# Substitutions in a minibinder against CcgAII

The target is the CcgAII protein from Alcanivoracaceae.

Target sequence: MSDSIHATVPETIAANVQHLANSAQHGCGCSYEIYQDTFSQRVDALLATTEDSTAKAAILNVAREFDYVTRAELSAMREDWMDDGACRHGLDPDCCPLGCGDL

Starting binder: SLMKETYNILKYAFDKYRKGEVDDEALERVIAVIRKIDIALASDLITDKERKFFEKIKPHLMFIKKVFKKYIAEQKANQ

Backbone model:
């Protein structure tokens, strides 16, 4: 209704986050780990240029729906996988379709 | 076993994507293994090792499902 005056912050934020997710998906093929890492880095960059705390919270809420993780969370996930002998993609290196066992 | 089947479907899916050969059959095979994993996770018939594996691999398969759906939809729009 109020298209020119009251562009809703969630709609603008949702569109921006969706764009980051689409861009990360395009660059990662079908690799979920590469997608998640790339997307999360780009969300972090967006947060770094956003000073309004309400806008930051909205970005995070939408980003979590696209599988955003913090750098600390991603690090912890990778350490847990590597402690179990898995590759960085969370799989047995000998069976990883991304070729981690071929190194 | 379902773990072995899951690895085979992952390899199959990556190969289909790499070759540009994603189709409804490939999507259906990904969907089918996800369904088997959901049934397994809802049961108490799997080991703790299997549960940890299925819980960790399921997001990868769900992402592939999403990518395959998008690929097929774009192919049909370009016909």

None of these binders has been made or assayed; all structures and binding outcomes are computed.

## 1. Phe63Ser

Phe63Ser is predicted to make the binder inferior to the template, meaning the best design so far, here the starting sequence. In helix 3, Phe63 nestles among the target's Gln25, Cys28, Cys30, Ser31, Tyr32 and Tyr35. With serine, the binder cannot be placed reliably; a small hydroxyl side chain probably cannot cover this partly aromatic patch.

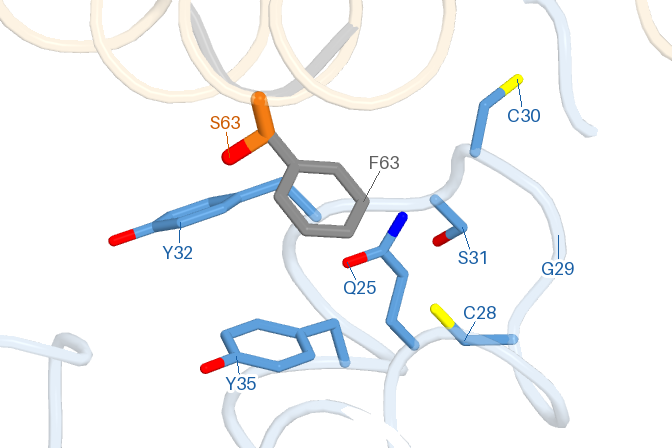
Phe63Ser overlaid on the template's pose, with the old side chain gray, the new orange, and target residues including Cys30, Tyr32 and Tyr35 blue. Dashes in these pictures mark polar contacts in a single prediction; a bond that most other predictions lack is treated as absent in the text.

## 2. Phe53Trp

Against the template, Phe53Trp is predicted to leave binding unchanged, and it is not kept. Neither ring at this helix 3 position touches the target consistently, which may explain the indifference. The binder's Lys56 gains a salt bridge to target Asp84, without evident benefit.

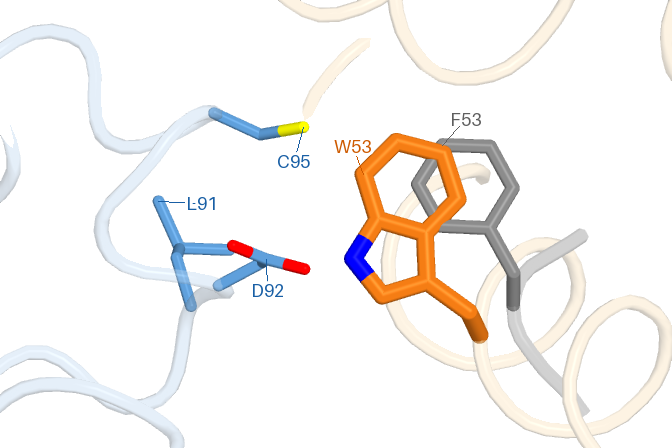
Phe53Trp with target Leu91, Asp92 and Cys95.

## 3. Val67Ala

What Val67Ala does to predicted binding is reduce it. Val67, in helix 3, rests against target Gln25, whereas the alanine design has no dependable docking geometry. Removing valine's branches plausibly leaves too little side chain to reach that surface.

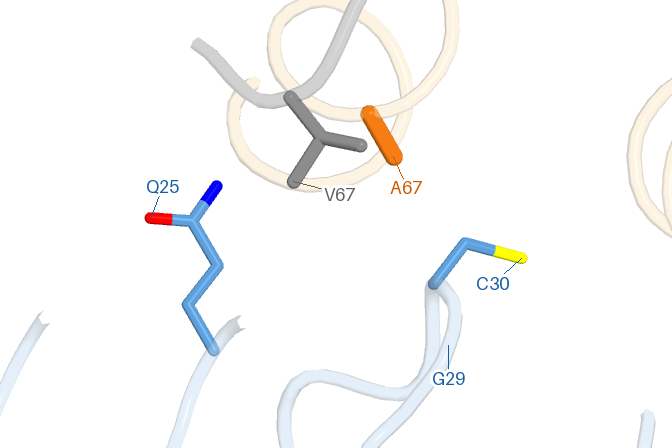
Val67Ala with target Gln25, Gly29 and Cys30.

## 4. Lys56Arg

In modelled binding, Lys56Arg makes the design far superior, and it becomes the template. Lysine, in helix 3, simply lies against target Trp81. Arginine keeps that contact, reaches the target's Ala86, hydrogen-bonds to its Gly90 backbone and forms a salt bridge with its Asp92. The charge is the same, so the advantage likely comes from the flat guanidinium group, which donates hydrogen bonds in several directions. The binder's Phe14 and His60 also gain contact with target Leu91, while its Tyr7 loses it.

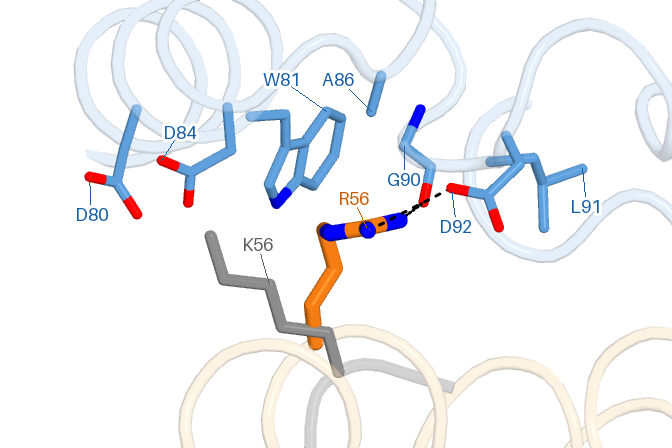
Lys56Arg with target Trp81, Ala86, Gly90 and Asp92.

## 5. Tyr7Trp + Phe63Ile

Tyr7Trp + Phe63Ile is predicted to give a much poorer binder. In the template, Tyr7 of helix 1 touches target Asp92, Asp94 and Cys95, and Phe63 covers the patch around target Tyr32. No trustworthy complex emerges for the variant. Losing the ring at 63 is a plausible cause, but the substitutions cannot be separated.

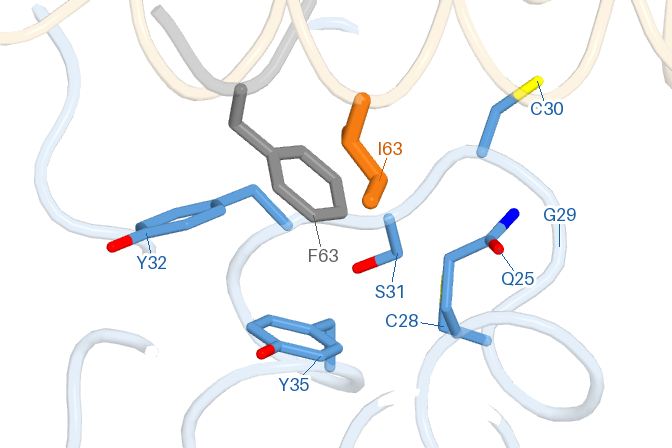
Phe63Ile with target Gln25, Cys30, Tyr32 and Tyr35.

## 6. His60Gln

The computed effect of His60Gln is to weaken binding. His60, in helix 3, spans target Tyr32, Gly90 and Leu91. Glutamine keeps the Leu91 contact and hydrogen-bonds to the Gly90 backbone, but lets go of Tyr32. The histidine ring seems better shaped to join these two parts of the target.

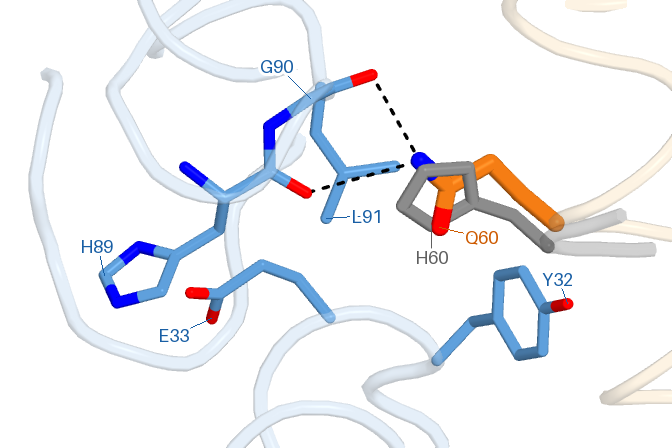
His60Gln with target Tyr32, Gly90 and Leu91.

## 7. Lys11His + Arg56His

Lys11His + Arg56His is expected to make the binder far inferior. In helix 1, position 11 trades packing against target Cys95 for a hydrogen bond to its backbone and contact with target Pro97. His56 touches target Trp81 and Gly90 and bonds to the target's His89 backbone, but lacks arginine's salt bridge to Asp92. That loss may dominate, although neither substitution is isolated.

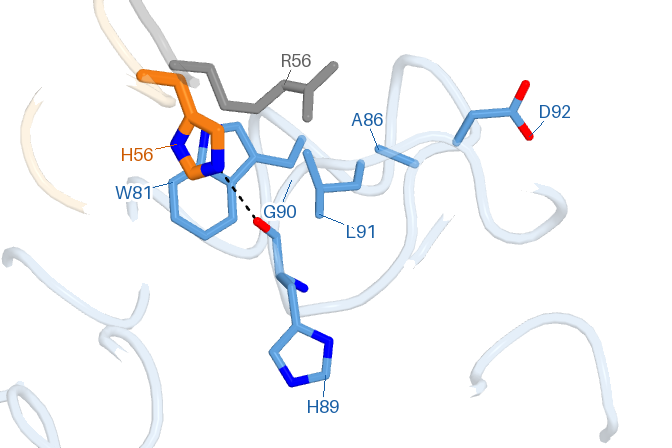
Arg56His with target Trp81, His89, Gly90 and Asp92.

## 8. Arg56Gln + Pro59Gly

Against the template, Arg56Gln + Pro59Gly is predicted to leave a far poorer binder. Its position on the target is uncertain, so only chemistry can suggest why. Neutral glutamine cannot replace the salt bridge to target Asp92, and flexible glycine lacks the ring that Pro59, in helix 3, sets against target Tyr32. Either or both could be responsible.

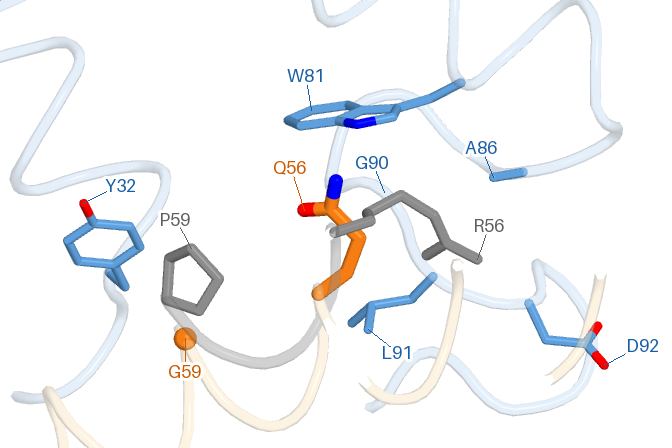
Arg56Gln + Pro59Gly with target Tyr32, Trp81 and Asp92.

## 9. Phe53Trp + Phe63Tyr

Phe53Trp + Phe63Tyr does essentially nothing to predicted binding, so the template stays. Trp53 now reaches target Asp84, Ala86 and Leu91. Tyr63 preserves most of phenylalanine's contacts and adds a hydrogen bond to the backbone of target Gly29, while the binder's Arg56 loses its bond to target Gly90. Position 63 appears to tolerate a similar aromatic ring.

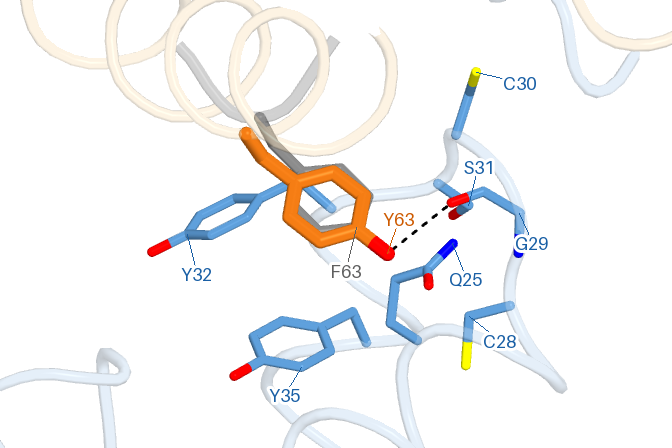
Phe63Tyr with target Gly29, Cys30, Tyr32 and Tyr35.

## 10. Pro59Ile

In computed binding, Pro59Ile makes the design inferior to the template. Both residues touch target Tyr32, so that contact alone does not explain the result. Nearby, binder Lys52 stops packing against target Asp84, and binder His60 against target Gly90. Proline's constrained backbone may help position this stretch of helix 3.

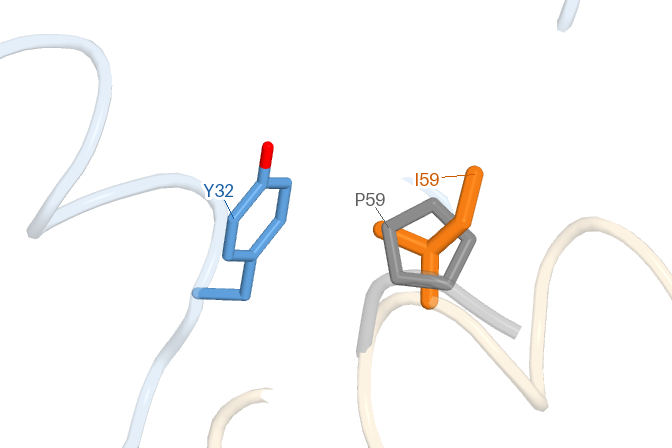
Pro59Ile with target Tyr32.

## 11. His60Asp

His60Asp is predicted to leave a much poorer binder. Aspartate retains target Tyr32 but loses Gly90 and Leu91, and the binder's Lys52 gives up a salt bridge to target Asp80. The shorter side chain probably cannot span the site, and its negative charge may be unwelcome on this acidic target.

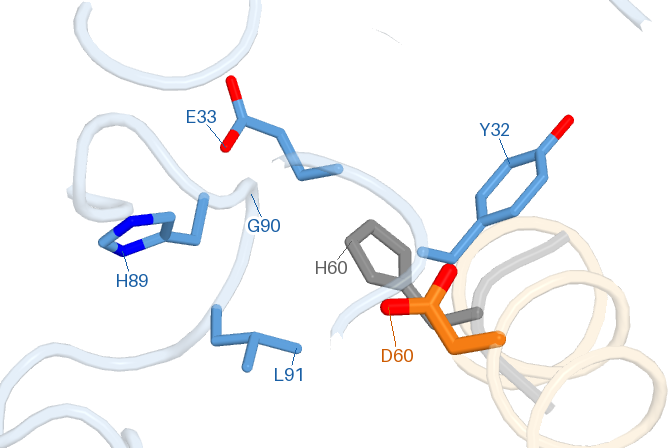
His60Asp with target Tyr32, Glu33, Gly90 and Leu91.

## 12. Tyr7Val

Tyr7Val has essentially no effect on modelled binding and is not carried forward. Valine keeps target Cys95 but drops tyrosine's contacts with target Asp92 and Asp94, while the binder's Lys11 gains a salt bridge to that Asp94. Either the ring contributes little or the new ion pair compensates.

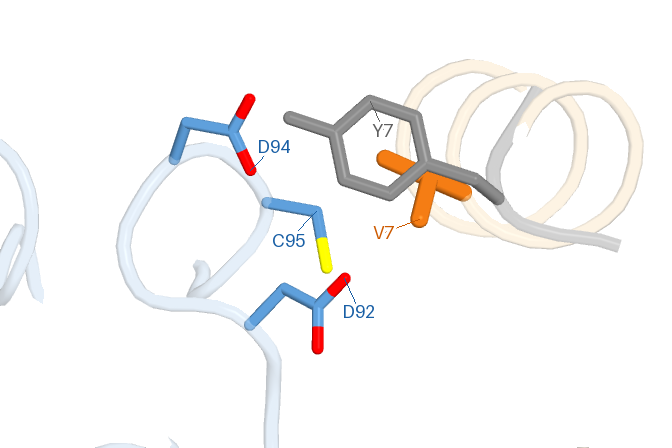
Tyr7Val with target Asp92, Asp94 and Cys95.

## 13. Ile57Asn + Lys70Glu

Ile57Asn + Lys70Glu is predicted to make the binder superior, and both helix 3 substitutions enter the template. Position 57 only grazes target Gly90 and Leu91 before and after. Glu70 hydrogen-bonds to target Gln25, which lysine merely brushes; a carboxylate is a good acceptor for an amide. The binder's Arg56 also adds a salt bridge to target Asp84. Both interactions may help, but neither substitution can take the credit alone.

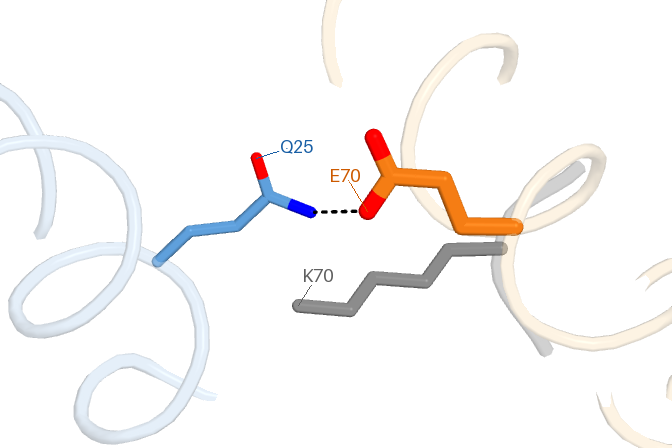
Lys70Glu with target Gln25.

## 14. Arg18Lys + Pro59Lys

Against the new template, Arg18Lys + Pro59Lys is expected to give a poorer binder. Position 18, in helix 1, makes no lasting target contact with either residue. Lys59 only skims target Tyr32, binder His60 loses that tyrosine, and binder Arg56 loses its salt bridge to target Asp92. The contacts point toward position 59 without proving it responsible.

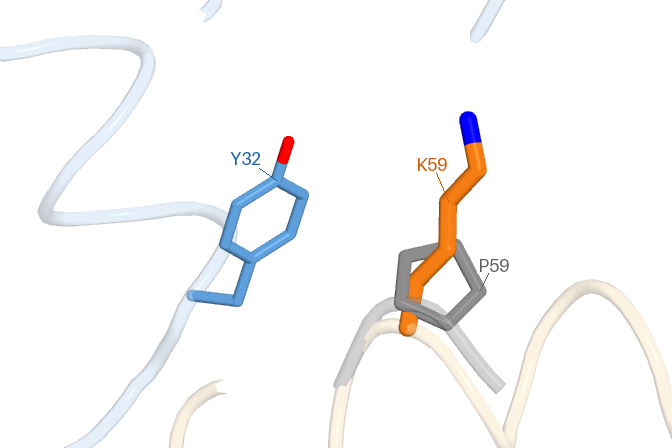
Pro59Lys, in the double variant, with target Tyr32.

## 15. Pro59Lys

What Pro59Lys alone does to predicted binding is reduce it, so a loss does not require Arg18Lys. Here lysine does lie against target Tyr32, yet binder His60 again loses that residue. As with isoleucine, replacing proline seems to disturb its neighbour.

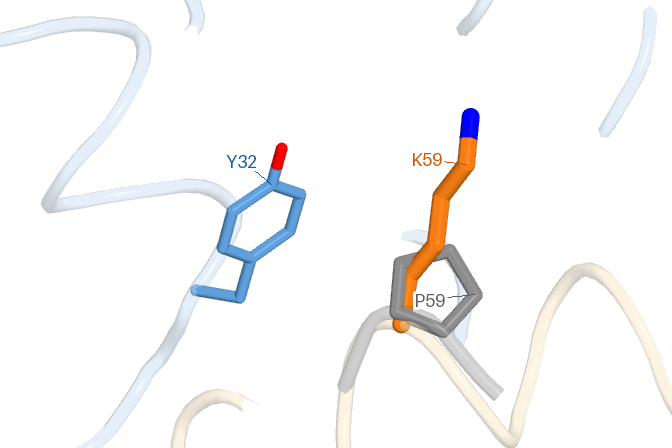
Pro59Lys alone, with target Tyr32.

## 16. Phe14Tyr + Arg56Lys

In modelled binding, Phe14Tyr + Arg56Lys makes the design far inferior. Phe14, in helix 1, contacts target Leu91, Cys95 and Pro97; tyrosine keeps Pro97 and trades the others for target Cys30. Lys56 hardly reaches the target and lacks arginine's salt bridges and backbone hydrogen bond. Design 4 suggests this reversal could explain much of the loss, leaving tyrosine's share unknown.

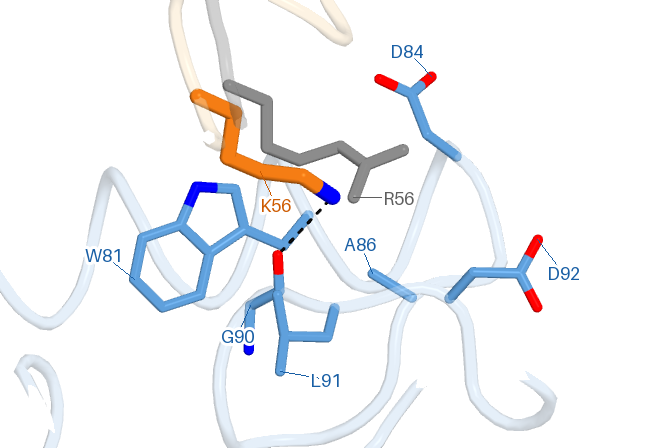
Arg56Lys with target Trp81, Asp84, Gly90 and Asp92.

## 17. Phe63Asp

Phe63Asp is predicted to leave a far poorer binder. It removes the ring lying against target Cys30, Tyr32 and Tyr35, and no reliable bound arrangement results. Aspartate likely fills the space poorly, and burying its charge would mean a costly loss of surrounding water.

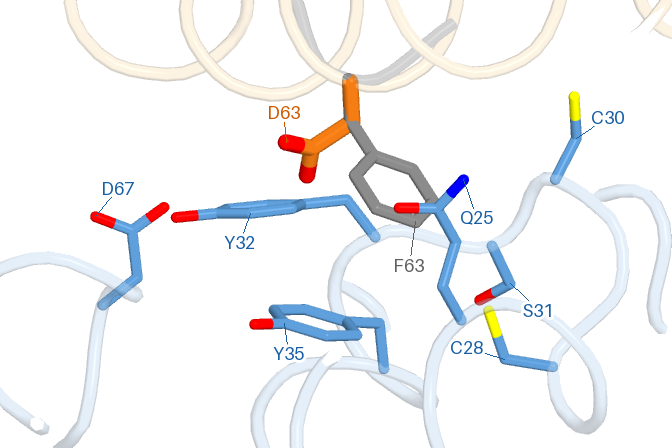
Phe63Asp overlaid on the template's pose, with target Cys30, Tyr32, Tyr35 and Asp67.

## 18. Phe14Gln + Arg56Leu

Phe14Gln + Arg56Leu sharply reduces computed binding. The complex is too uncertain for new contacts to be assigned. Glutamine offers a polar amide where phenylalanine meets the target's nonpolar Leu91 and Pro97, and leucine cannot pair with target Asp84 or Asp92. Both changes could contribute.

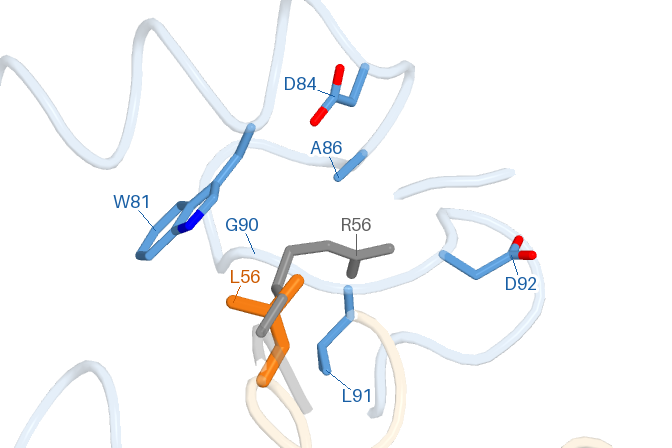
Arg56Leu with target Trp81, Asp84 and Asp92.

## 19. Tyr7Lys

Tyr7Lys is predicted to make the binder superior to the template, and it is kept. Tyrosine touches target Asp92, Asp94 and Cys95 and hydrogen-bonds to Asp94. Lysine still packs against Asp92 and Cys95 but forms salt bridges with both aspartates, and the binder's Lys11 also pairs with target Asp94. Since valine brings no gain in an earlier template, positive charge probably matters more than removing the ring.

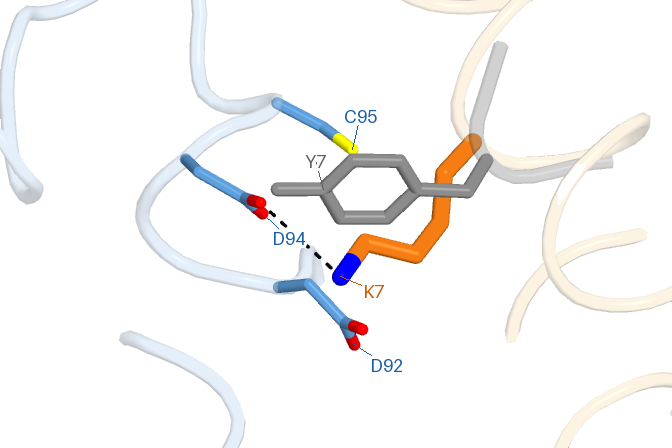
Tyr7Lys with target Asp92, Asp94 and Cys95.

## What the target wants

The best design overall carries Tyr7Lys + Lys56Arg + Ile57Asn + Lys70Glu. It has a confidently modelled interface and is predicted to bind far better than the start.

Final binder: SLMKETKNILKYAFDKYRKGEVDDEALERVIAVIRKIDIALASDLITDKERKFFERNKPHLMFIKKVFKEYIAEQKANQ

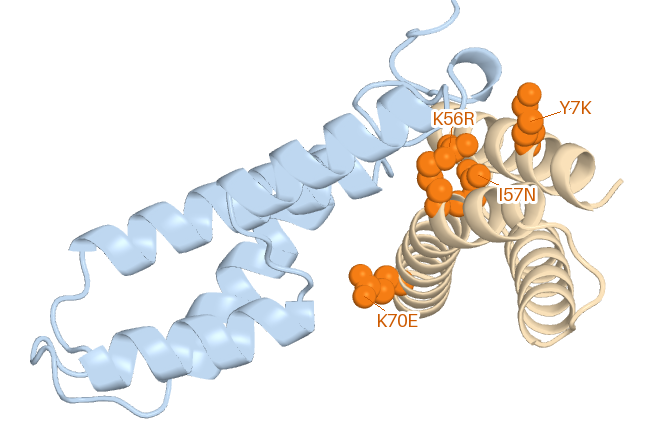
The final complex, with the target pale blue, the binder pale orange and side chains that differ from the start as orange spheres.

The predictions favor positive side chains facing the target's aspartates. Arginine at binder position 56 pairs with target Asp84 and Asp92 while bonding to the Gly90 backbone, and lysine at 7 pairs with target Asp92 and Asp94. The binder's Lys11 and Lys52 add further salt bridges.

Around target Tyr32, they favor an aromatic ring at binder position 63, histidine at 60 and proline at 59. Beside target Gln25, valine does better than alanine at 67, and glutamate at 70 is supported only together with asparagine at 57. The binder's Phe14 covers target Leu91 and Pro97, though its contribution is never isolated.

The predictions argue against small polar or acidic residues at 63, glutamine and especially aspartate at 60, and replacing Pro59. They also disfavor giving up Arg56, even for an equally charged lysine.